Designing a minibinder against an archaeal metallopeptidase domain

The target was a metallopeptidase domain-containing protein from Candidatus Bathyarchaeota archaeon.

Target sequence: MNIYLPPPPGAVRYYRSENVEGDAPCLRLDSSYEYALHESNDFQGIFEIVKLSVKECLGTERSGLTLHLRDLPIEVGAFHKIGTDIIVLNRRLIEIALRSGASMAEIKALIFSVLLHEYLHSLGIYGEEEVRLLTYRISRRLFGEDHPVTILARMGPWAVLNRRSNNLT

Starting binder sequence: SELKELIEFAKKKLEELKKSGKNNKEGIRKLEVLIEDAEKDLEEGDEGFEEVRKEAEEEAKENGLDSYYFFFKGLKKSVEKIEQ

The predicted pose of the binder on its target:
């Protein structure tokens, strides 16, 4: 039986005051996650926001991971190779979304959602249903129910191809 | 073979949208983009992708992810919904 592992000893635990102020500016980073994502300009920057999101919500982090972008078959979105410090993101997933008409906000949300999923696996959370649940809960907490990040966490990454109207909500 | 099934399904859906006479430009574009890319994978065959495909399957299996299979299943579901 594989057990969800607690954060490593010495991991910094950070508590948010979001439940006190809701959508208002808060003391730290969580009220600015939408802003940070909007201002991000590359895959590495989005990955840093992912790591901060998990530290905020779960109190755990992992350093030393390297993000690789590769052209992979279209049926492969991303993966974390067990026993390594590598997360691989399929660049073609992003390119297909762009060519299909996704907005830049939707592209950033797609990258965030996929990297969050793989980052959680790199922390030793191996159950797919647990990772999907955590991805959704973190996304909802930091971005709200209606944000593209949260919609993609709930529906899966290929939902970026569906109409932005009722099918995504 | 699953890739071939996806392509055949997407082409059938594409023809349905074209024949409907409805304003389906966005859905047609999405299907054409997807079909073009998927057919490139068929043409390239084994070169460059087989090792990565095996790595993805092993990672999904070891991590309990089913991410390779689940990811592909999600792609098929999204293709089914293209027309809205």
């Amino acid at each position: 039986m594989n057990i969800y592992l607690p954060p490593p000893p010495g991991a910094v635990r950070y508590y948010r005051s979001e439940n006190v102020e809701g959508d208002a500016p808060c003391l730290r980073l969580d009220s600015s996650y939408e802003y940070a994502l909007h201002e991000s300009n590359d895959f590495q920057g989005i990955f840093e926001i992912v790591k901060l999101s998990v530290k905020e919500c779960l109190g755990t982090e992992r350093s030393g991971l390297t993000l690789h972008l590769r052209d992979l078959p279209i049926e492969v979105g991303a993966f974390h190779k067990i026993g390594t410090d590598i997360i691989v993101l399929n660049r073609r997933l992003i390119e297909i979304a762009l060519r299909s008409g996704a907005s830049m906000a939707e592209i950033k949300a797609l990258i965030f959602s996929v990297l969050l999923h793989e980052y959680l696996h790199s922390l030793g959370i191996y159950g797919e249903e647990e990772v999907r649940l955590l991805t959704y809960r973190i996304s909802r907490r930091l971005f709200g129910e209606d944000h593209p990040v949260t919609i993609l966490a709930r529906m899966g990454p290929w939902a970026v191809l569906n109409r932005r109207s009722n099918n995504l909500t | 073979s699953e890739l071939k099934e996806l392509i055949e399904f997407a082409k059938k859906k594409l023809e349905e949208l074209k024949k409907s006479g409805k304003n389906n430009k966005e859905g047609i574009r999405k299907l054409e983009v997807l079909i073009e890319d998927a057919e490139k994978d068929l043409e390239e065959g084994d070169e460059g992708f087989e090792e990565v495909r095996k790595e993805a399957e092993e990672e999904a299996k070891e991590n309990g992810l089913d991410s390779y299979y689940f990811f592909f299943k999600g792609l098929k579901k999204s293709v089914e919904k293209i027309e809205q």

Every structure and binding outcome here came from computation, with nothing measured experimentally.

(1) The first variant combined L6S and R29W. Binder L6 had grazed target I74, and R29 had rested against target S100. The pair was disfavored by the calculation, and the starting design remained the parent sequence. No reliable pose emerged. Serine may have weakened the binder's core, or tryptophan may have been too bulky beside S100.

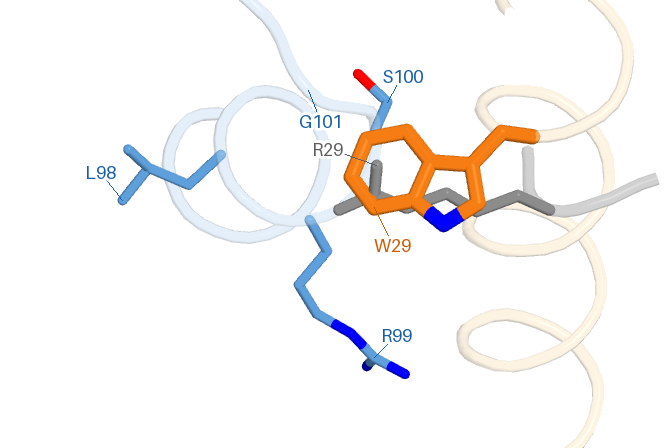
R29W near target R99 and S100, with the old side chain gray, the new one orange and target residues blue. In every panel, a dashed line is a polar contact in that particular model; the text follows the consensus of the predictions, so the two can differ.

(2) Next came V33I, N63Y and L65M, at residues touching target I96 and R99, I82, and H121, respectively. This variant outperformed in silico and became the parent sequence. I33 kept valine's partners, while M65 had no consistent contact. Y63 retained I82, reached target H121 and Y126, and hydrogen-bonded to the H121 backbone. Tyrosine's longer reach plausibly helped, although its effect was not isolated.

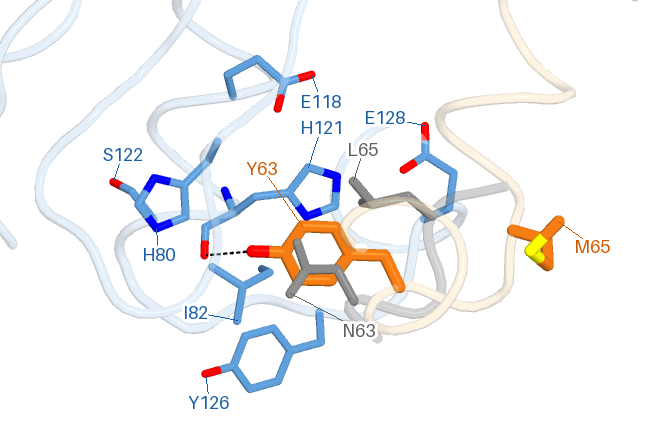
N63Y and L65M beside target I82, H121 and Y126.

(3) K30Q was paired with F72K. Binder K30 had touched target S100 and hydrogen-bonded to the L161 backbone, while F72 lay against target E75. The variant was far less likely to bind, by the model, and was dropped. Its placement was uncertain. Glutamine may have missed the backbone bond, or lysine, despite complementing E75 in charge, may have replaced the aromatic ring poorly.

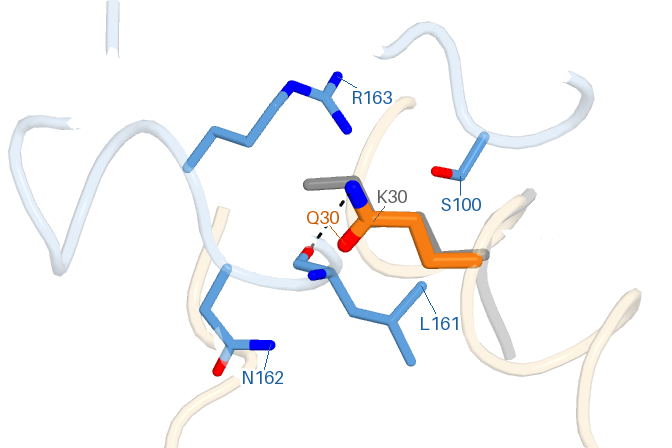
K30Q near target S100 and L161.

(4) R53F and D66G altered an arginine that lay against target P73 and formed a salt bridge with E75, and a loop aspartate touching target E128. They were expected to reduce affinity greatly and were discarded. The model found no dependable arrangement. Phenylalanine cannot form that salt bridge, and glycine may also have loosened the loop.

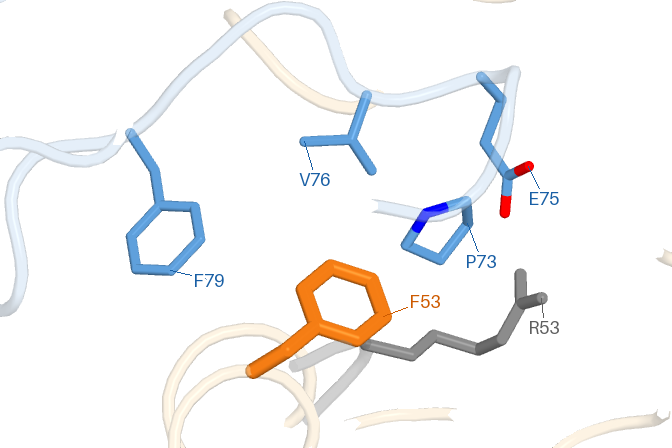
R53F overlaid on the parent's pose, near target P73 and E75.

(5) K81Q changed a binder lysine that only brushed target M155 and N162. It underperformed in silico, so lysine stayed. Glutamine did hydrogen-bond to N162, which left the result unexplained by the contacts. An added hydrogen bond need not be a net gain, since polar groups give up bonds to water to form it.

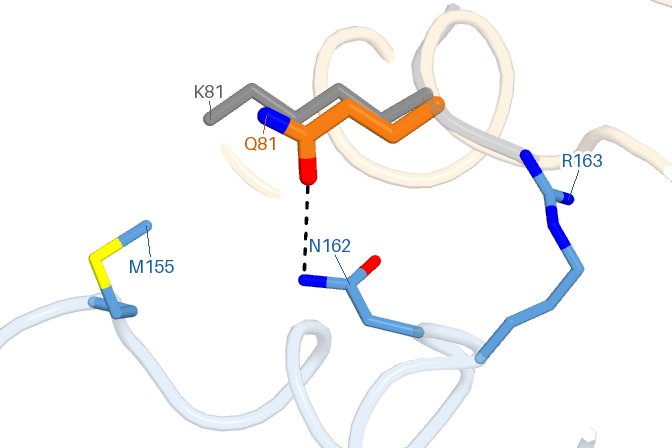
K81Q beside target M155 and N162.

(6) F71G removed a loop ring that had contacted target E75, V76, G77, P157 and W158, at a position whose backbone also bonded to W158. The mutation was favored by the calculation and entered the parent sequence. G71 formed a backbone-to-backbone hydrogen bond with E75, and binder Y69 reached P157, while Y68 left E75. Glycine probably let the loop settle differently, outweighing the lost packing.

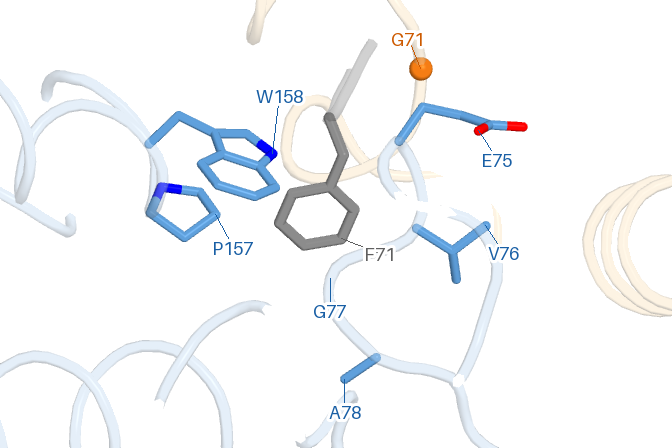
F71G among target E75, V76, G77, P157 and W158.

(7) Q84H replaced the binder's last residue, which had no lasting target contact. Predicted binding was essentially unchanged, and the mutation was not kept. Histidine also found no steady partner, which probably explained the indifference, despite small contact gains at binder Y68 and Y69.

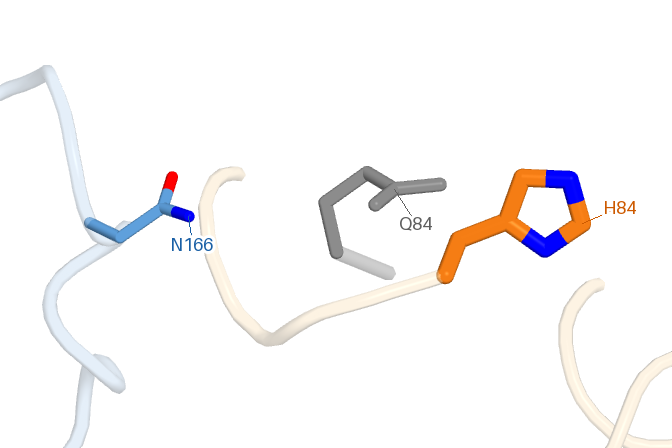
Q84H near target N166.

(8) I33T and L34F changed neighboring helix residues that touched target R99 and I74, respectively. The variant underperformed badly in silico and was set aside. Both new residues kept those partners, so the contacts offered little explanation. Threonine may have supplied too little nonpolar surface, or phenylalanine too much bulk.

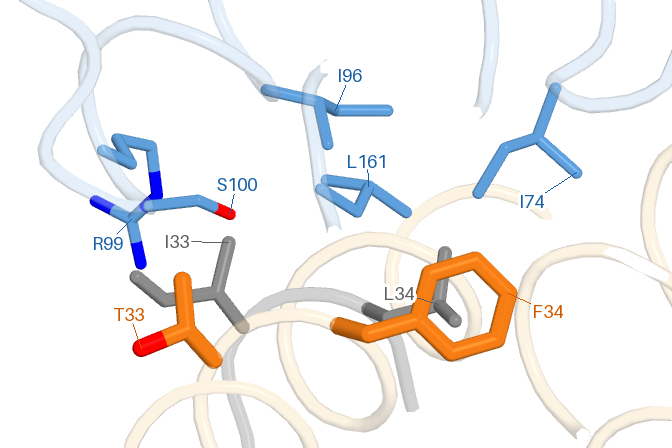
I33T and L34F near target I74, I96 and R99.

(9) S78I came with K81E. Binder S78 had lain against target W158 and hydrogen-bonded to the W158 and A159 backbones, while binder K81 touched target M155. The pair was expected to reduce affinity and was not retained. I78 contacted W158, A159 and L161 without those bonds, and the E81 backbone bonded to target N162. Since K81Q had also been disfavored, losing lysine may have contributed.

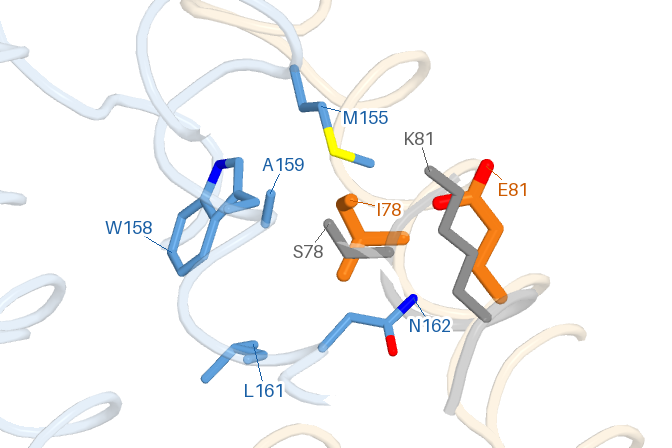
S78I and K81E near target M155, W158, A159 and N162.

(10) E83V altered a residue in the binder's last helix with no consistent target partner. The variant was more likely to bind, by the model, and became the parent sequence. Valine made no steady contact either. Elsewhere, binder L75 gained target E75 and binder L34 lost target I74, but these shifts did not clearly account for the improvement.

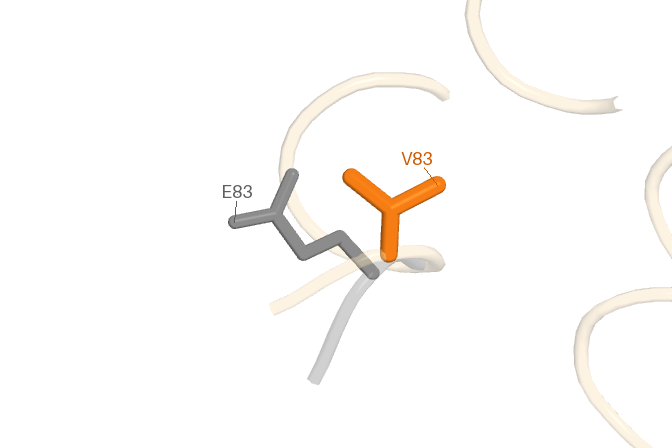
E83V, with no target residue close enough to be drawn.

(11) Y68F accompanied L75N. Binder Y68 had skimmed target R132, M155, P157 and W158, while L75 nestled against target I74, E75 and W158. The calculation strongly disfavored the pair, leaving the parent sequence intact. No trustworthy pose was found. Placing polar asparagine against a largely hydrophobic patch was the likelier cause, though losing tyrosine's hydroxyl could also have mattered.

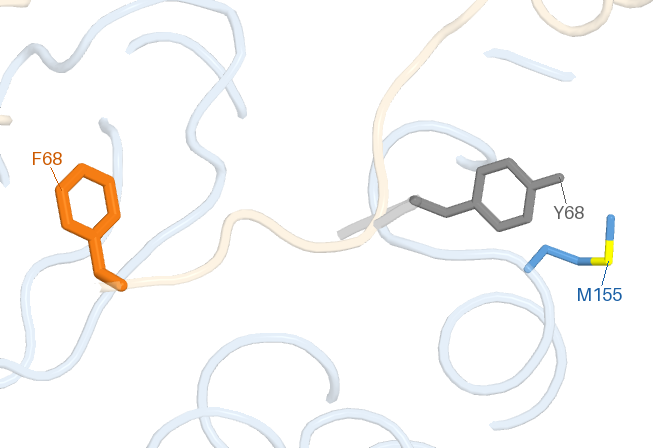
Y68F overlaid on the parent's pose, near target M155.

(12) M65Y replaced a loop methionine that by now touched target H121. The variant performed about equally in silico, and methionine was retained. Tyrosine kept H121 and added target E128, suggesting that this site had room for a ring but gained little from one.

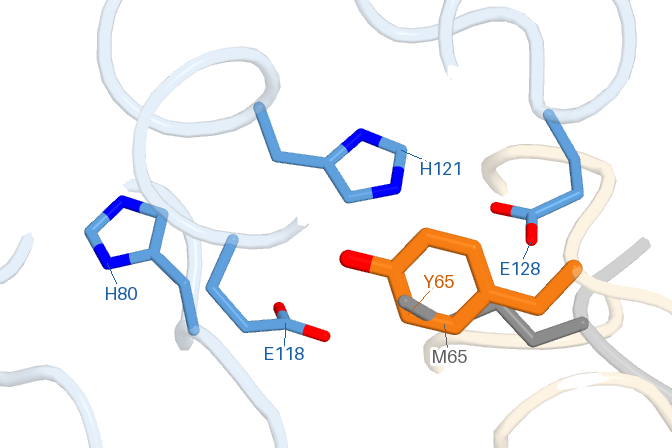
M65Y beside target H121 and E128.

(13) D37N was combined with L75I. Binder D37 had formed a salt bridge with target R92 and touched I96, while L75 contacted target I74, E75 and W158. The mutations were expected to enhance affinity, and both were carried forward. N37 kept I96 and exchanged the salt bridge for a hydrogen bond. I75 held I74 and W158, and binder I33 and L34 gained hydrophobic contacts. Improved nonpolar packing may have compensated for the lost charge pair.

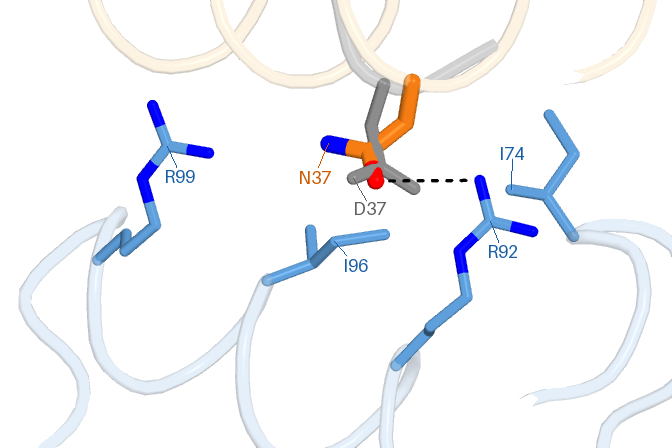
D37N near target R92 and I96.

(14) D41E was joined by A56L. Binder D41 had formed a salt bridge with target R92 and bonded to the I74 backbone, close to the like-charged E75, while A56 touched target F79. This variant was favored by the calculation and became the parent sequence. The pose shifted. E41 kept its interactions and added packing against R92, and L56 spanned target V76 and F79. Either larger side chain may have filled spare space.

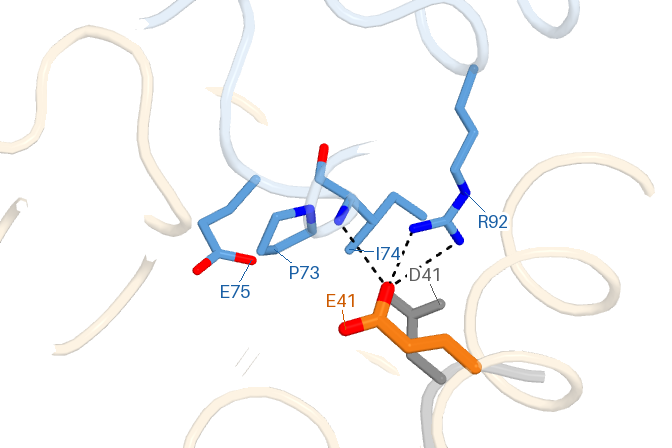
D41E among target I74, E75 and R92.

(15) V52I, S67P and S78A were made together. Binder V52 had touched target P73, S67 had no regular partner, and S78 hydrogen-bonded to target W158 and N162. Expected affinity stayed about level, and none was adopted. I52 kept P73, and P67 remained unengaged. A78 retained W158 packing and its backbone bond to N162, suggesting that serine's hydroxyl was dispensable, although a new salt bridge between binder D66 and target R132 may have compensated.

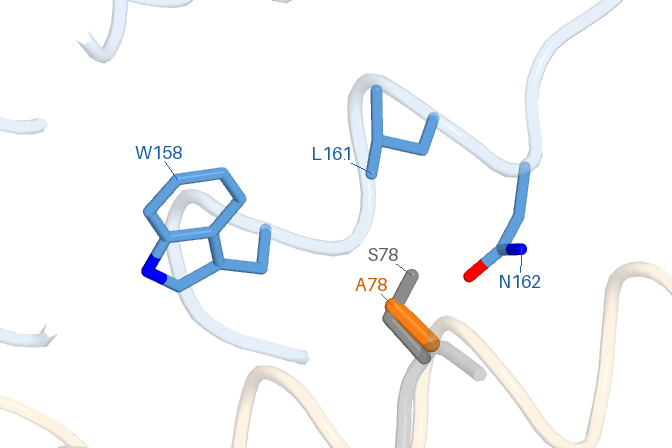
S78A beside target W158 and N162.

The best design was variant 14, carrying V33I, D37N, D41E, A56L, N63Y, L65M, F71G, L75I and E83V. It had a confidently modelled interface and far outperformed the starting design in silico.

Final binder sequence: SELKELIEFAKKKLEELKKSGKNNKEGIRKLEILIENAEKELEEGDEGFEEVRKELEEEAKEYGMDSYYFGFKGIKKSVEKIVQ

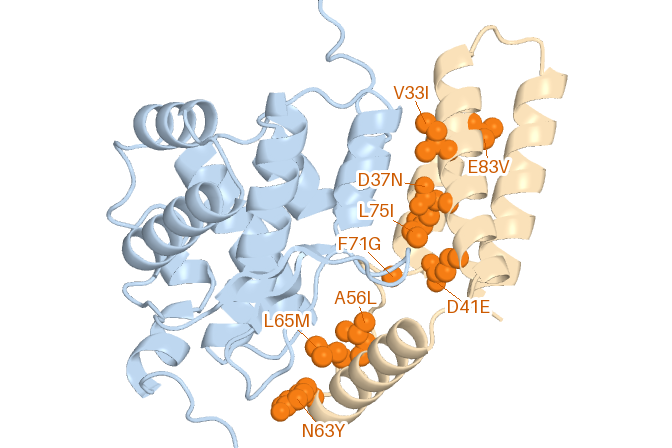
The final complex, with the target pale blue, the binder pale orange and side chains differing from the start as orange spheres.

Overall, the predictions favored aliphatic side chains on the target's hydrophobic patches: binder I33 against I96, L56 against V76 and F79, and I75 against I74 and W158. Aromatic residues covered other sites, with binder F49 near target L72 and P73, Y63 against I82 and Y126, F70 against P157, and F72 against E75. The loop fared better with glycine than phenylalanine at position 71.

The favored design also paired binder E41 with target R92, E36 with R99, R53 with E75, and E55 with K81. Binder K30 bonded to the target's L161 backbone, while neutral asparagine sufficed at position 37. Lysine was preferred at binder position 81, and a small residue suited position 78.

The calculations argued against polar residues at binder positions 33 and 75, added bulk at 29, 34 and 78, and replacement of K30, R53 or F72. Each of those warnings came from a paired mutation, so none was established individually.